Fitting a minibinder to a lipoprotein-sorting protein

A surface that mixes tyrosines with charged side chains poses an awkward chemical problem: a binder must cover the rings without stranding polar groups away from water. Our target, an outer membrane lipoprotein-sorting protein from Flavobacteriaceae, presents such a surface across its strands and loops.

Target sequence: MKRLLLLIILTSYLTSFAQNEKNDLLKEVLNKLEIDKADCFDQLITHHDFGKETLFVIPTINEEGDGYAILNNNIILINNQNHEIIGKFQKNNDLYTDAVRLDKIEIDSSLFRISNSKSAFKLIFSYSNNNKPNPYYSVSMSLFINEKESLLRILKEYDIETIYGETDTNCQGEFEKHTKQFQIIENSSRQFPEIRVLDSIRNFRISQNCKMELVQTKITTDTLRFQVKEYKYAM

Starting binder, a helical protein of 76 residues: MTNNERLQAEVAETRRQFENGEADFDELVSGFRSITAKIKNMSIKIKARPGLRYVELSGTDEAIEGQLQLLEEKLA

Nothing here is measured in a lab: the structures are predicted, and each effect is judged by a computed score for the interface. Every mutant is built on and compared with the working design, the best one so far. Swaps always refer to the binder.

1. Problem: What do S30->L, R33->Y, R53->Y and E62->A do together? Solution: The mutant is a far poorer predicted binder. In helix 2, the backbone of S30 had hydrogen-bonded to target Y96, while R33 lay against that ring and formed a salt bridge with target D98. R53 and E62 had no consistent partners. The mutant cannot be placed reliably, and no single swap can be blamed.

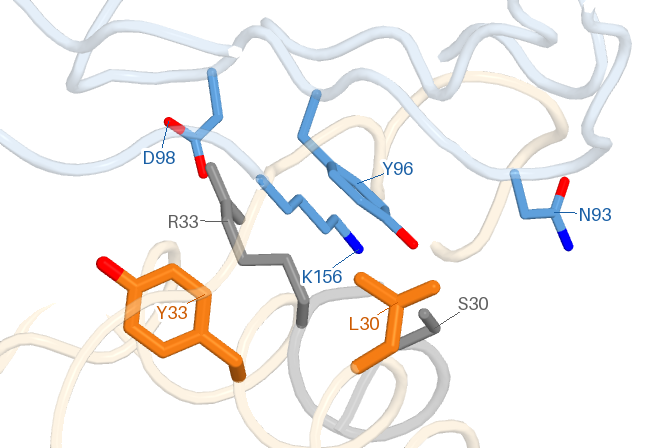
R33->Y and S30->L near target N93, Y96, D98 and K156, with old side chains gray, new ones orange and target residues blue. Only one of the repeated predictions is pictured each time, with dashes for its possible hydrogen bonds; a bond that most other predictions lack is treated as absent in the text.

2. Problem: How does R33->I fare alone? Solution: It ranks much worse, with no dependable binding position. Isoleucine cannot replace arginine's salt bridge to target D98, which may matter in this starting arrangement.

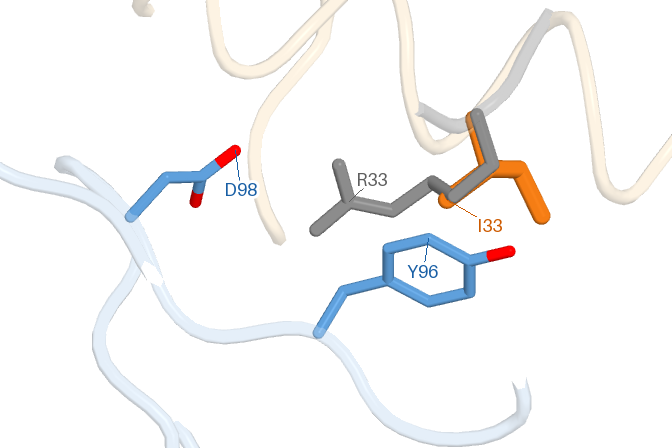
R33->I beside target Y96 and D98.

3. Problem: What about T36->I, also in helix 2? Solution: Predicted affinity is far lower, and the placement becomes uncertain. T36 only grazed target D98, so its contacts do not explain the drop.

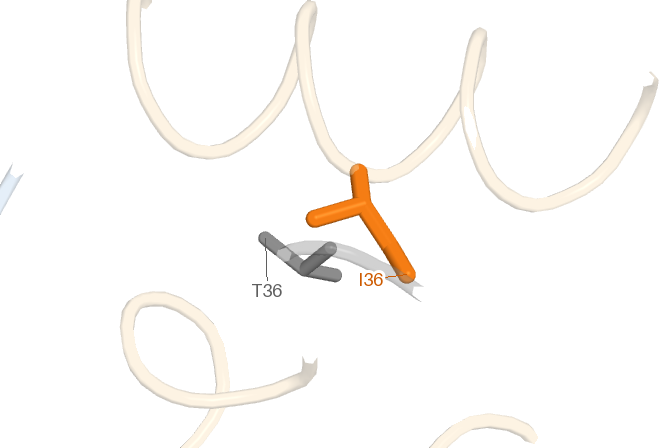
T36->I in close-up, with no target residue near enough to draw.

4. Problem: What happens with A37->V? Solution: The mutant is markedly inferior by the score. Alanine rested against target Y68 and D98. Branched valine might crowd that spot in this arrangement, but there is no trustworthy complex to check.

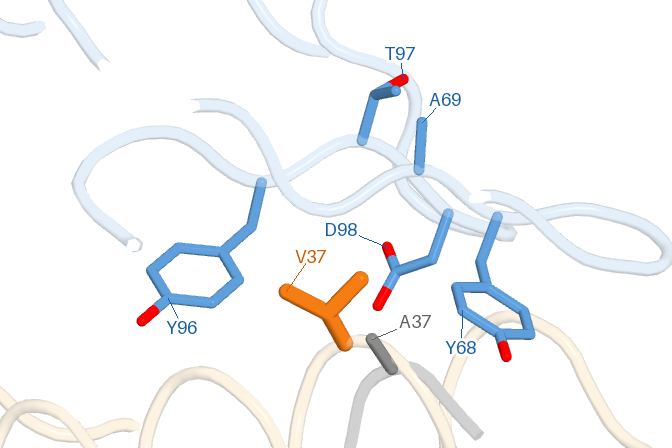
A37->V among target Y68, Y96 and D98.

5. Problem: What does G59->Y do in the loop after helix 3? Solution: It ranks far worse and has no clear docking position. Glycine only brushed target Y233, so the loop may need its flexibility or small size.

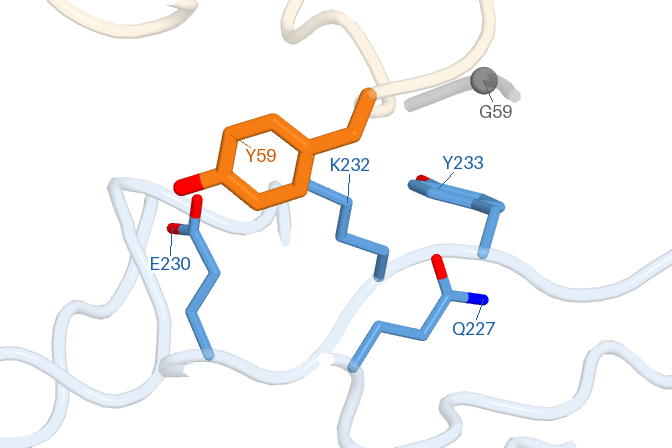
G59->Y near target K232 and Y233.

6. Problem: How does L57->V in helix 3 compare? Solution: It is a poorer predicted binder, with an unresolved placement. Leucine had no lasting target contact, leaving the decline unexplained.

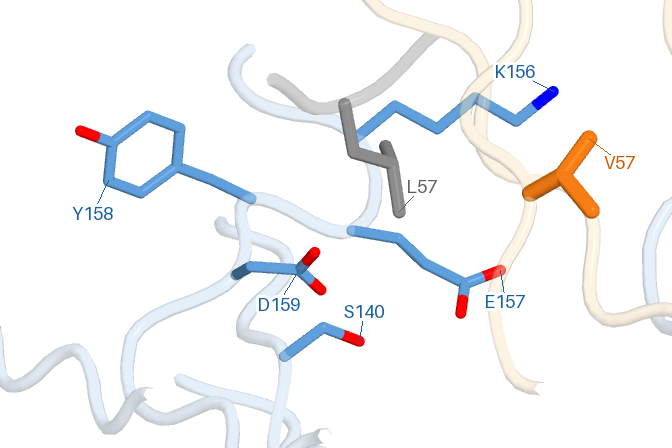
L57->V near target K156, E157 and Y158.

7. Problem: And L57->H, at the same position? Solution: Predicted affinity is much higher. Where leucine had no regular partner, histidine hydrogen-bonds to the backbone of target K156 and nestles against target Y158 and Y233, while its own backbone bonds to that of Y233. A polar ring plausibly suits a spot offering both aromatic surface and exposed backbone. The binder also shifts: D26 pairs with target K91, R33 trades target D98 for N93 and D94, and K38 loses its salt bridge to target E63. This mutant becomes the working design.

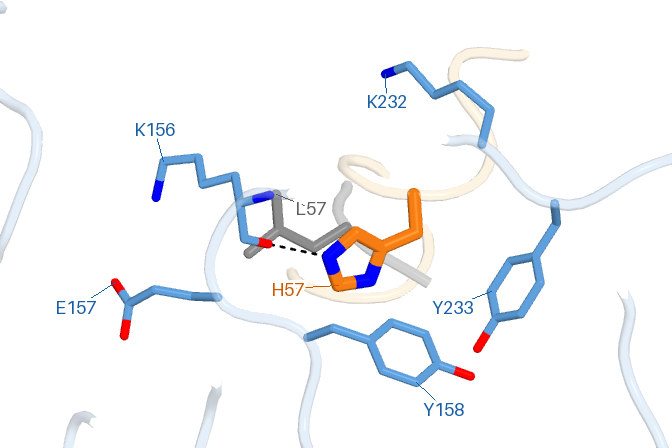
L57->H among target K156, Y158 and Y233.

8. Problem: What comes of combining R6->K, T36->I, A37->V and P50->Q? Solution: The mutant ranks better, and all four swaps are carried forward. V37 keeps alanine's contacts with target Y68 and Y96 and adds I70 and D98. Q50 reaches target Y164, whereas proline skimmed Y136. I36 touches target Y96 more lightly than threonine did, and position 6 stays out of contact. The credit cannot be divided, but two swaps that hurt the starting design are now accommodated, perhaps because the binder has shifted.

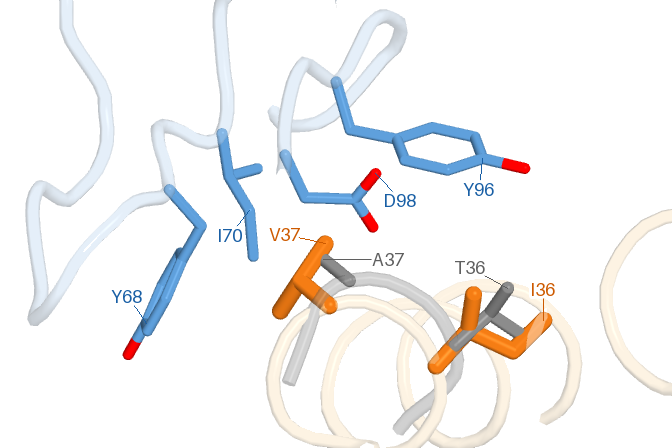
A37->V and T36->I with target Y68, I70, Y96 and D98.

9. Problem: What does I36->V change? Solution: The ranking holds about level, so I36 stays. Both side chains merely graze target Y96 and D98, leaving little for one carbon to affect.

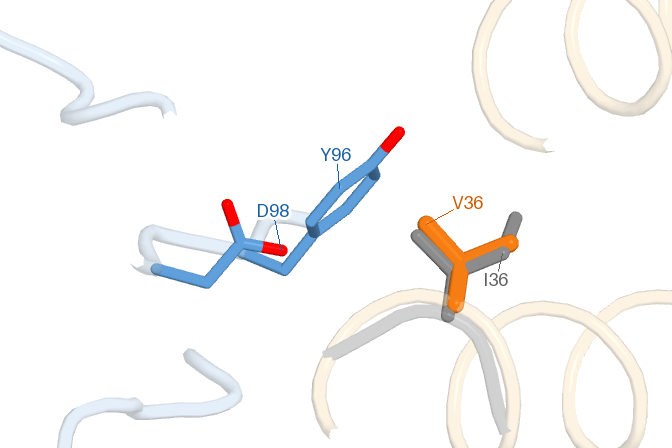
I36->V beside target Y96 and D98.

10. Problem: How does S58->I fare at the end of helix 3? Solution: Predicted affinity is essentially unchanged. Serine skimmed target K232 and Y233, while isoleucine sits against Y233 and M235. The added hydrophobic contact brings no evident gain, and S58 remains.

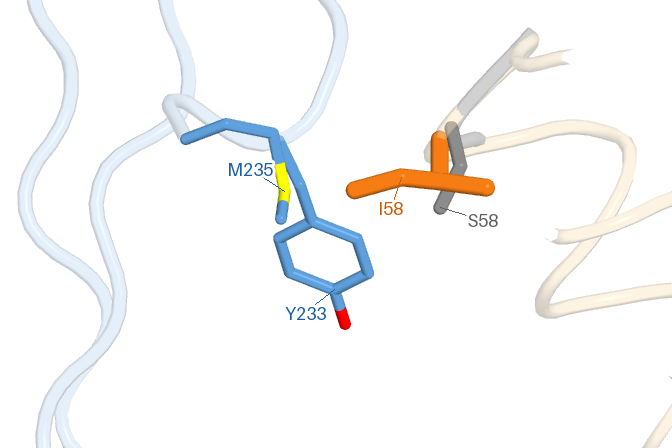
S58->I beside target Y233 and M235.

11. Problem: What follows from D26->Q, K45->L, H57->E and T60->M? Solution: This mutant is inferior by the score. Q26 gives up the salt bridge to target K91, and L45 exchanges the one to target D98 for packing along D98, A99 and V100. E57 keeps histidine's tyrosine contacts and backbone pairing but loses the bond to target K156, possibly because glutamate's side chain cannot donate a hydrogen bond. M60 adds only a glancing touch on target M235. Any of these could contribute.

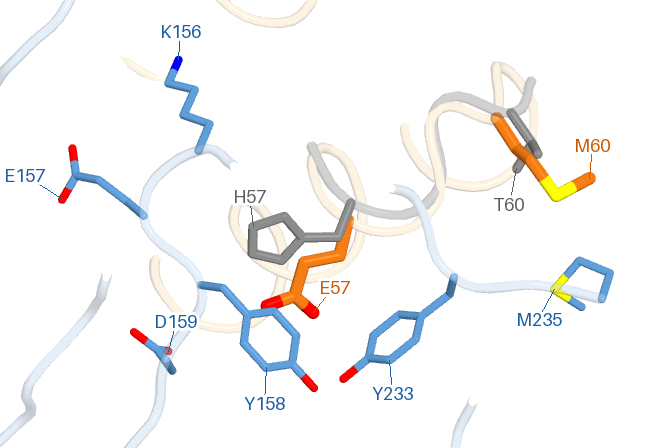
H57->E and T60->M near target K156, Y158, Y233 and M235.

12. Problem: What do S43->V, K45->N, R49->I and E56->R do to helix 3? Solution: The result is a much poorer predicted binder. V43 sits closer against target N134, but N45 reduces the D98 salt bridge to a hydrogen bond. I49 keeps target V100 while losing arginine's contacts with Y96, Y127 and Y136. R56 replaces a salt bridge to target K156 with like charges side by side. That repulsion and the shorter reach at 49 are likely culprits, though neither is isolated.

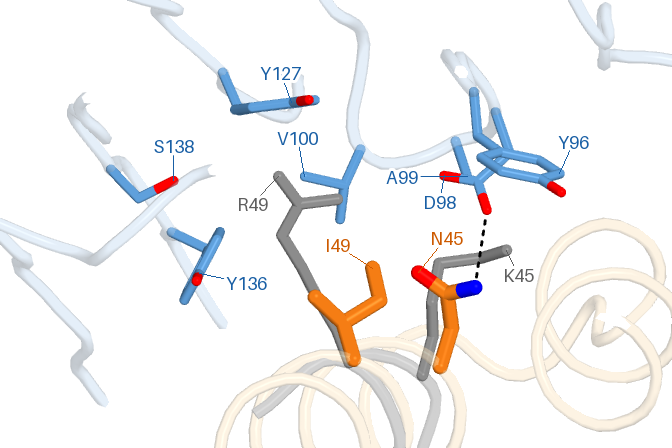
R49->I and K45->N near target Y96, D98, V100, Y127 and Y136.

13. Problem: How do R33->I, V37->A, S43->N and R49->K compare? Solution: They rank about even with the working design, which stands. I33 trades hydrogen bonds to target N93 for packing on I70, keeps Y96 and removes a positive charge near K156. A37 retains only target Y68, and N43, like serine, hardly engages. K49 loses the tyrosine hydrogen bonds but holds target V100 and pairs with D98. Gains and losses may cancel.

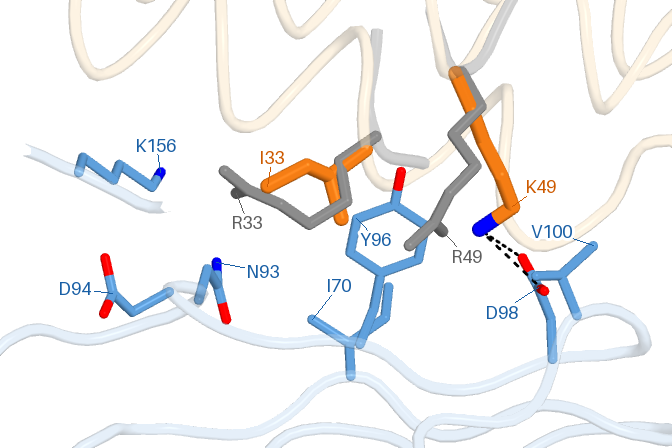
R33->I and R49->K near target I70, N93, Y96, D98 and V100.

14. Problem: What is the effect of I46->V? Solution: Neither design is clearly superior by the score, so I46 is kept. Valine still covers target Y136 and exchanges N134 for Y164, suggesting that either aliphatic side chain serves.

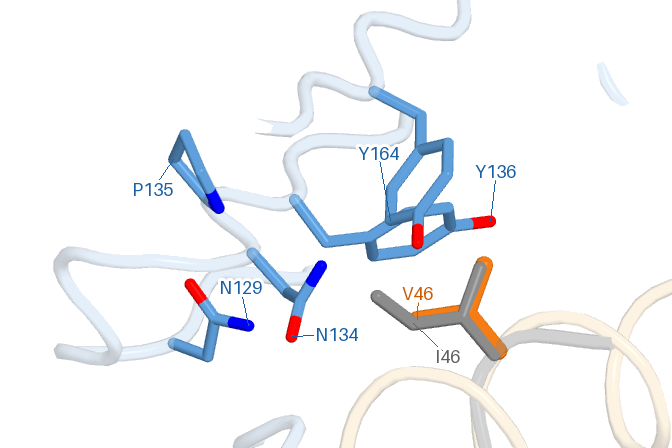
I46->V among target N134, Y136 and Y164.

15. Problem: What about K38->R, I46->L, Q50->I and R53->W? Solution: Predicted affinity stays about the same, and none is adopted. R38 adds a salt bridge to target E63 and a hydrogen bond to Y68, while L46 and I50 keep their predecessors' partners. W53 replaces salt bridges to target E157 and D159 with hydrogen bonds and lies against Y158 and Y233. R49 loses its bond to target Y136, so the new contacts come with sacrifices.

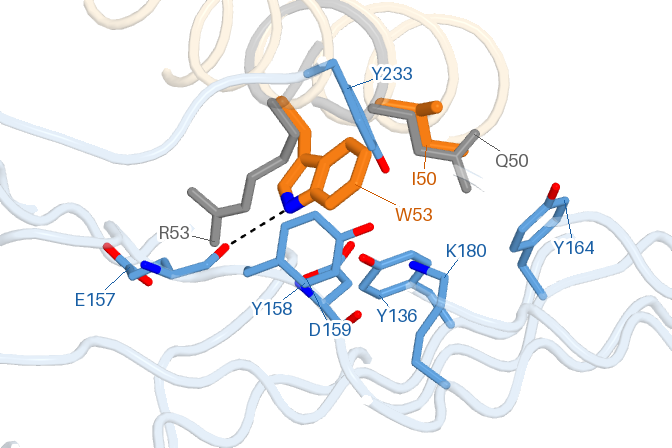
R53->W and Q50->I near target E157, Y158, D159, Y164 and Y233.

16. Problem: Where do V37->A, M42->G, I46->F and Y54->N lead? Solution: The mutant ranks far worse and cannot be positioned with confidence. M42 had spread over target A99, V100, N129, N131 and N134, which glycine cannot do. Y54 had leaned on target Y233, and phenylalanine may crowd the spot I46 filled beside target Y136. A37 was tolerated in mutant 13, so suspicion falls more on the other three.

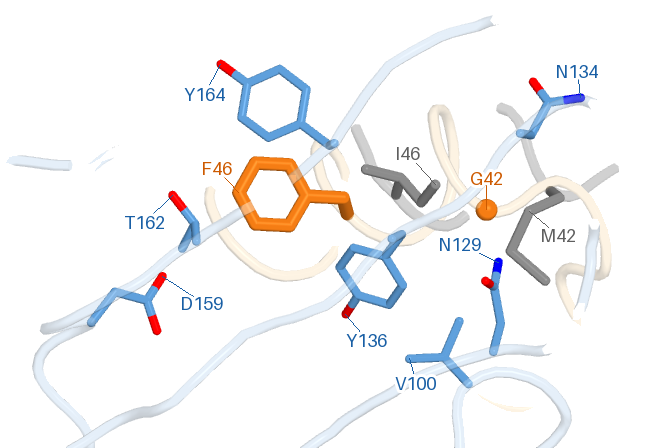
M42->G and I46->F near target V100, N129, N134 and Y136.

17. Problem: What do R33->E, Q50->Y, E56->Y and G59->Y do? Solution: Predicted affinity is far lower, with no credible complex to inspect. E33 puts an acid where arginine lay against target D94, Y56 cannot keep the salt bridge to target K156, and Y50 adds bulk where glutamine met target Y164. G59->Y also hurt on its own earlier, making it a suspect.

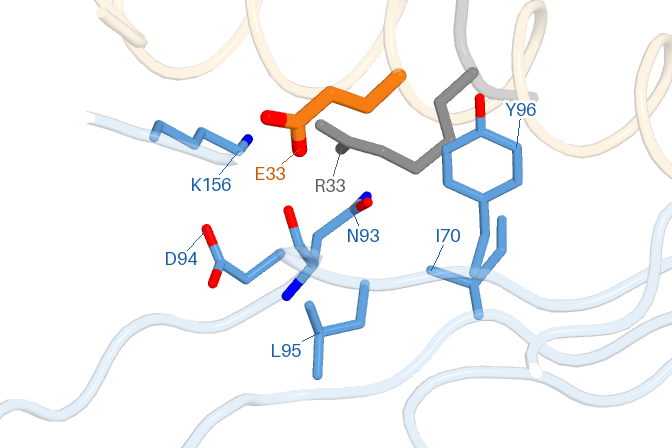
R33->E near target N93, D94, Y96 and K156.

18. Problem: How do R33->I, K45->A, R49->K and H57->N fare? Solution: The mutant is a comparable predicted binder, and the working design stays. I33 again trades bonds to target N93 for packing on I70, and A45 lets go of target D98. K49 rests on target V100, Y127 and Y136 without arginine's hydrogen bonds. N57 reproduces histidine's contacts, including the bond to the backbone of target K156, suggesting that a donor matters more here than a ring.

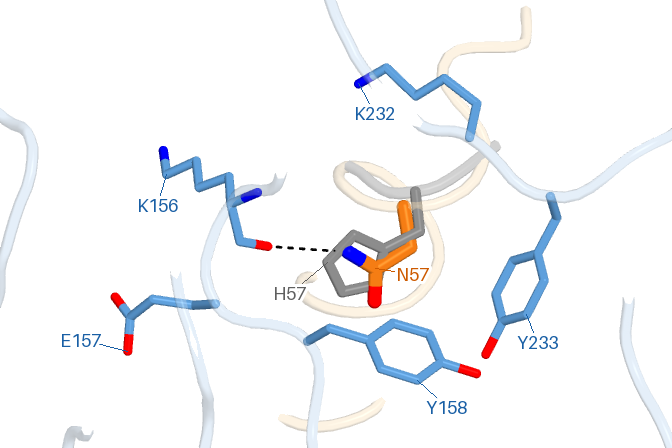
H57->N among target K156, Y158 and Y233.

The best design overall is mutant 8, carrying R6->K, T36->I, A37->V, P50->Q and L57->H. It ranks far better than the start, and its interface is confidently predicted.

Final sequence: MTNNEKLQAEVAETRRQFENGEADFDELVSGFRSIIVKIKNMSIKIKARQGLRYVEHSGTDEAIEGQLQLLEEKLA

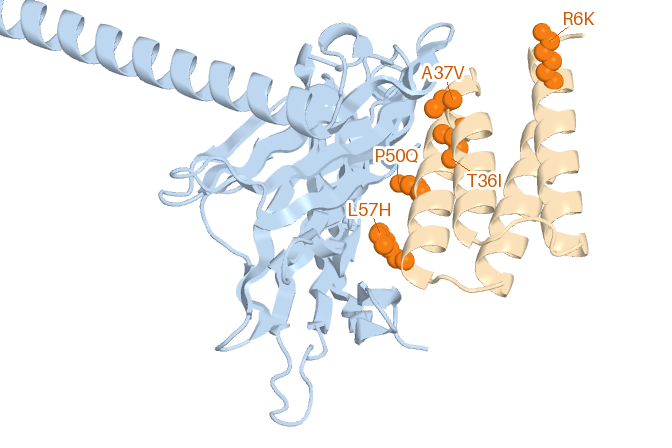
The final complex, with the target pale blue, the binder pale orange and side chains that differ from the start as orange spheres.

What does this target want? The predictions most clearly favor a hydrogen-bond donor at binder position 57, histidine or apparently asparagine, reaching the backbone of target K156 between Y158 and Y233. Along helix 3, they favor methionine at 42 over the loops around target V100 and N134, a medium aliphatic residue at 46 against target Y136, and a long positive side chain at 49. Tyrosine at 54 on target Y233 and glutamate at 56 beside target K156 complete that face, though the evidence for most of these comes from combined swaps.

With H57 in place, helix 2 looks more forgiving: arginine or isoleucine at 33 covers target Y96, and valine or alanine at 37 meets target Y68. The predictions argue against tyrosine at 59 and, less directly, against a positive charge at 56, an acid at 33 or stripping the side chains at 42 and 54. Extra hydrophobic bulk at 58 brings no predicted benefit.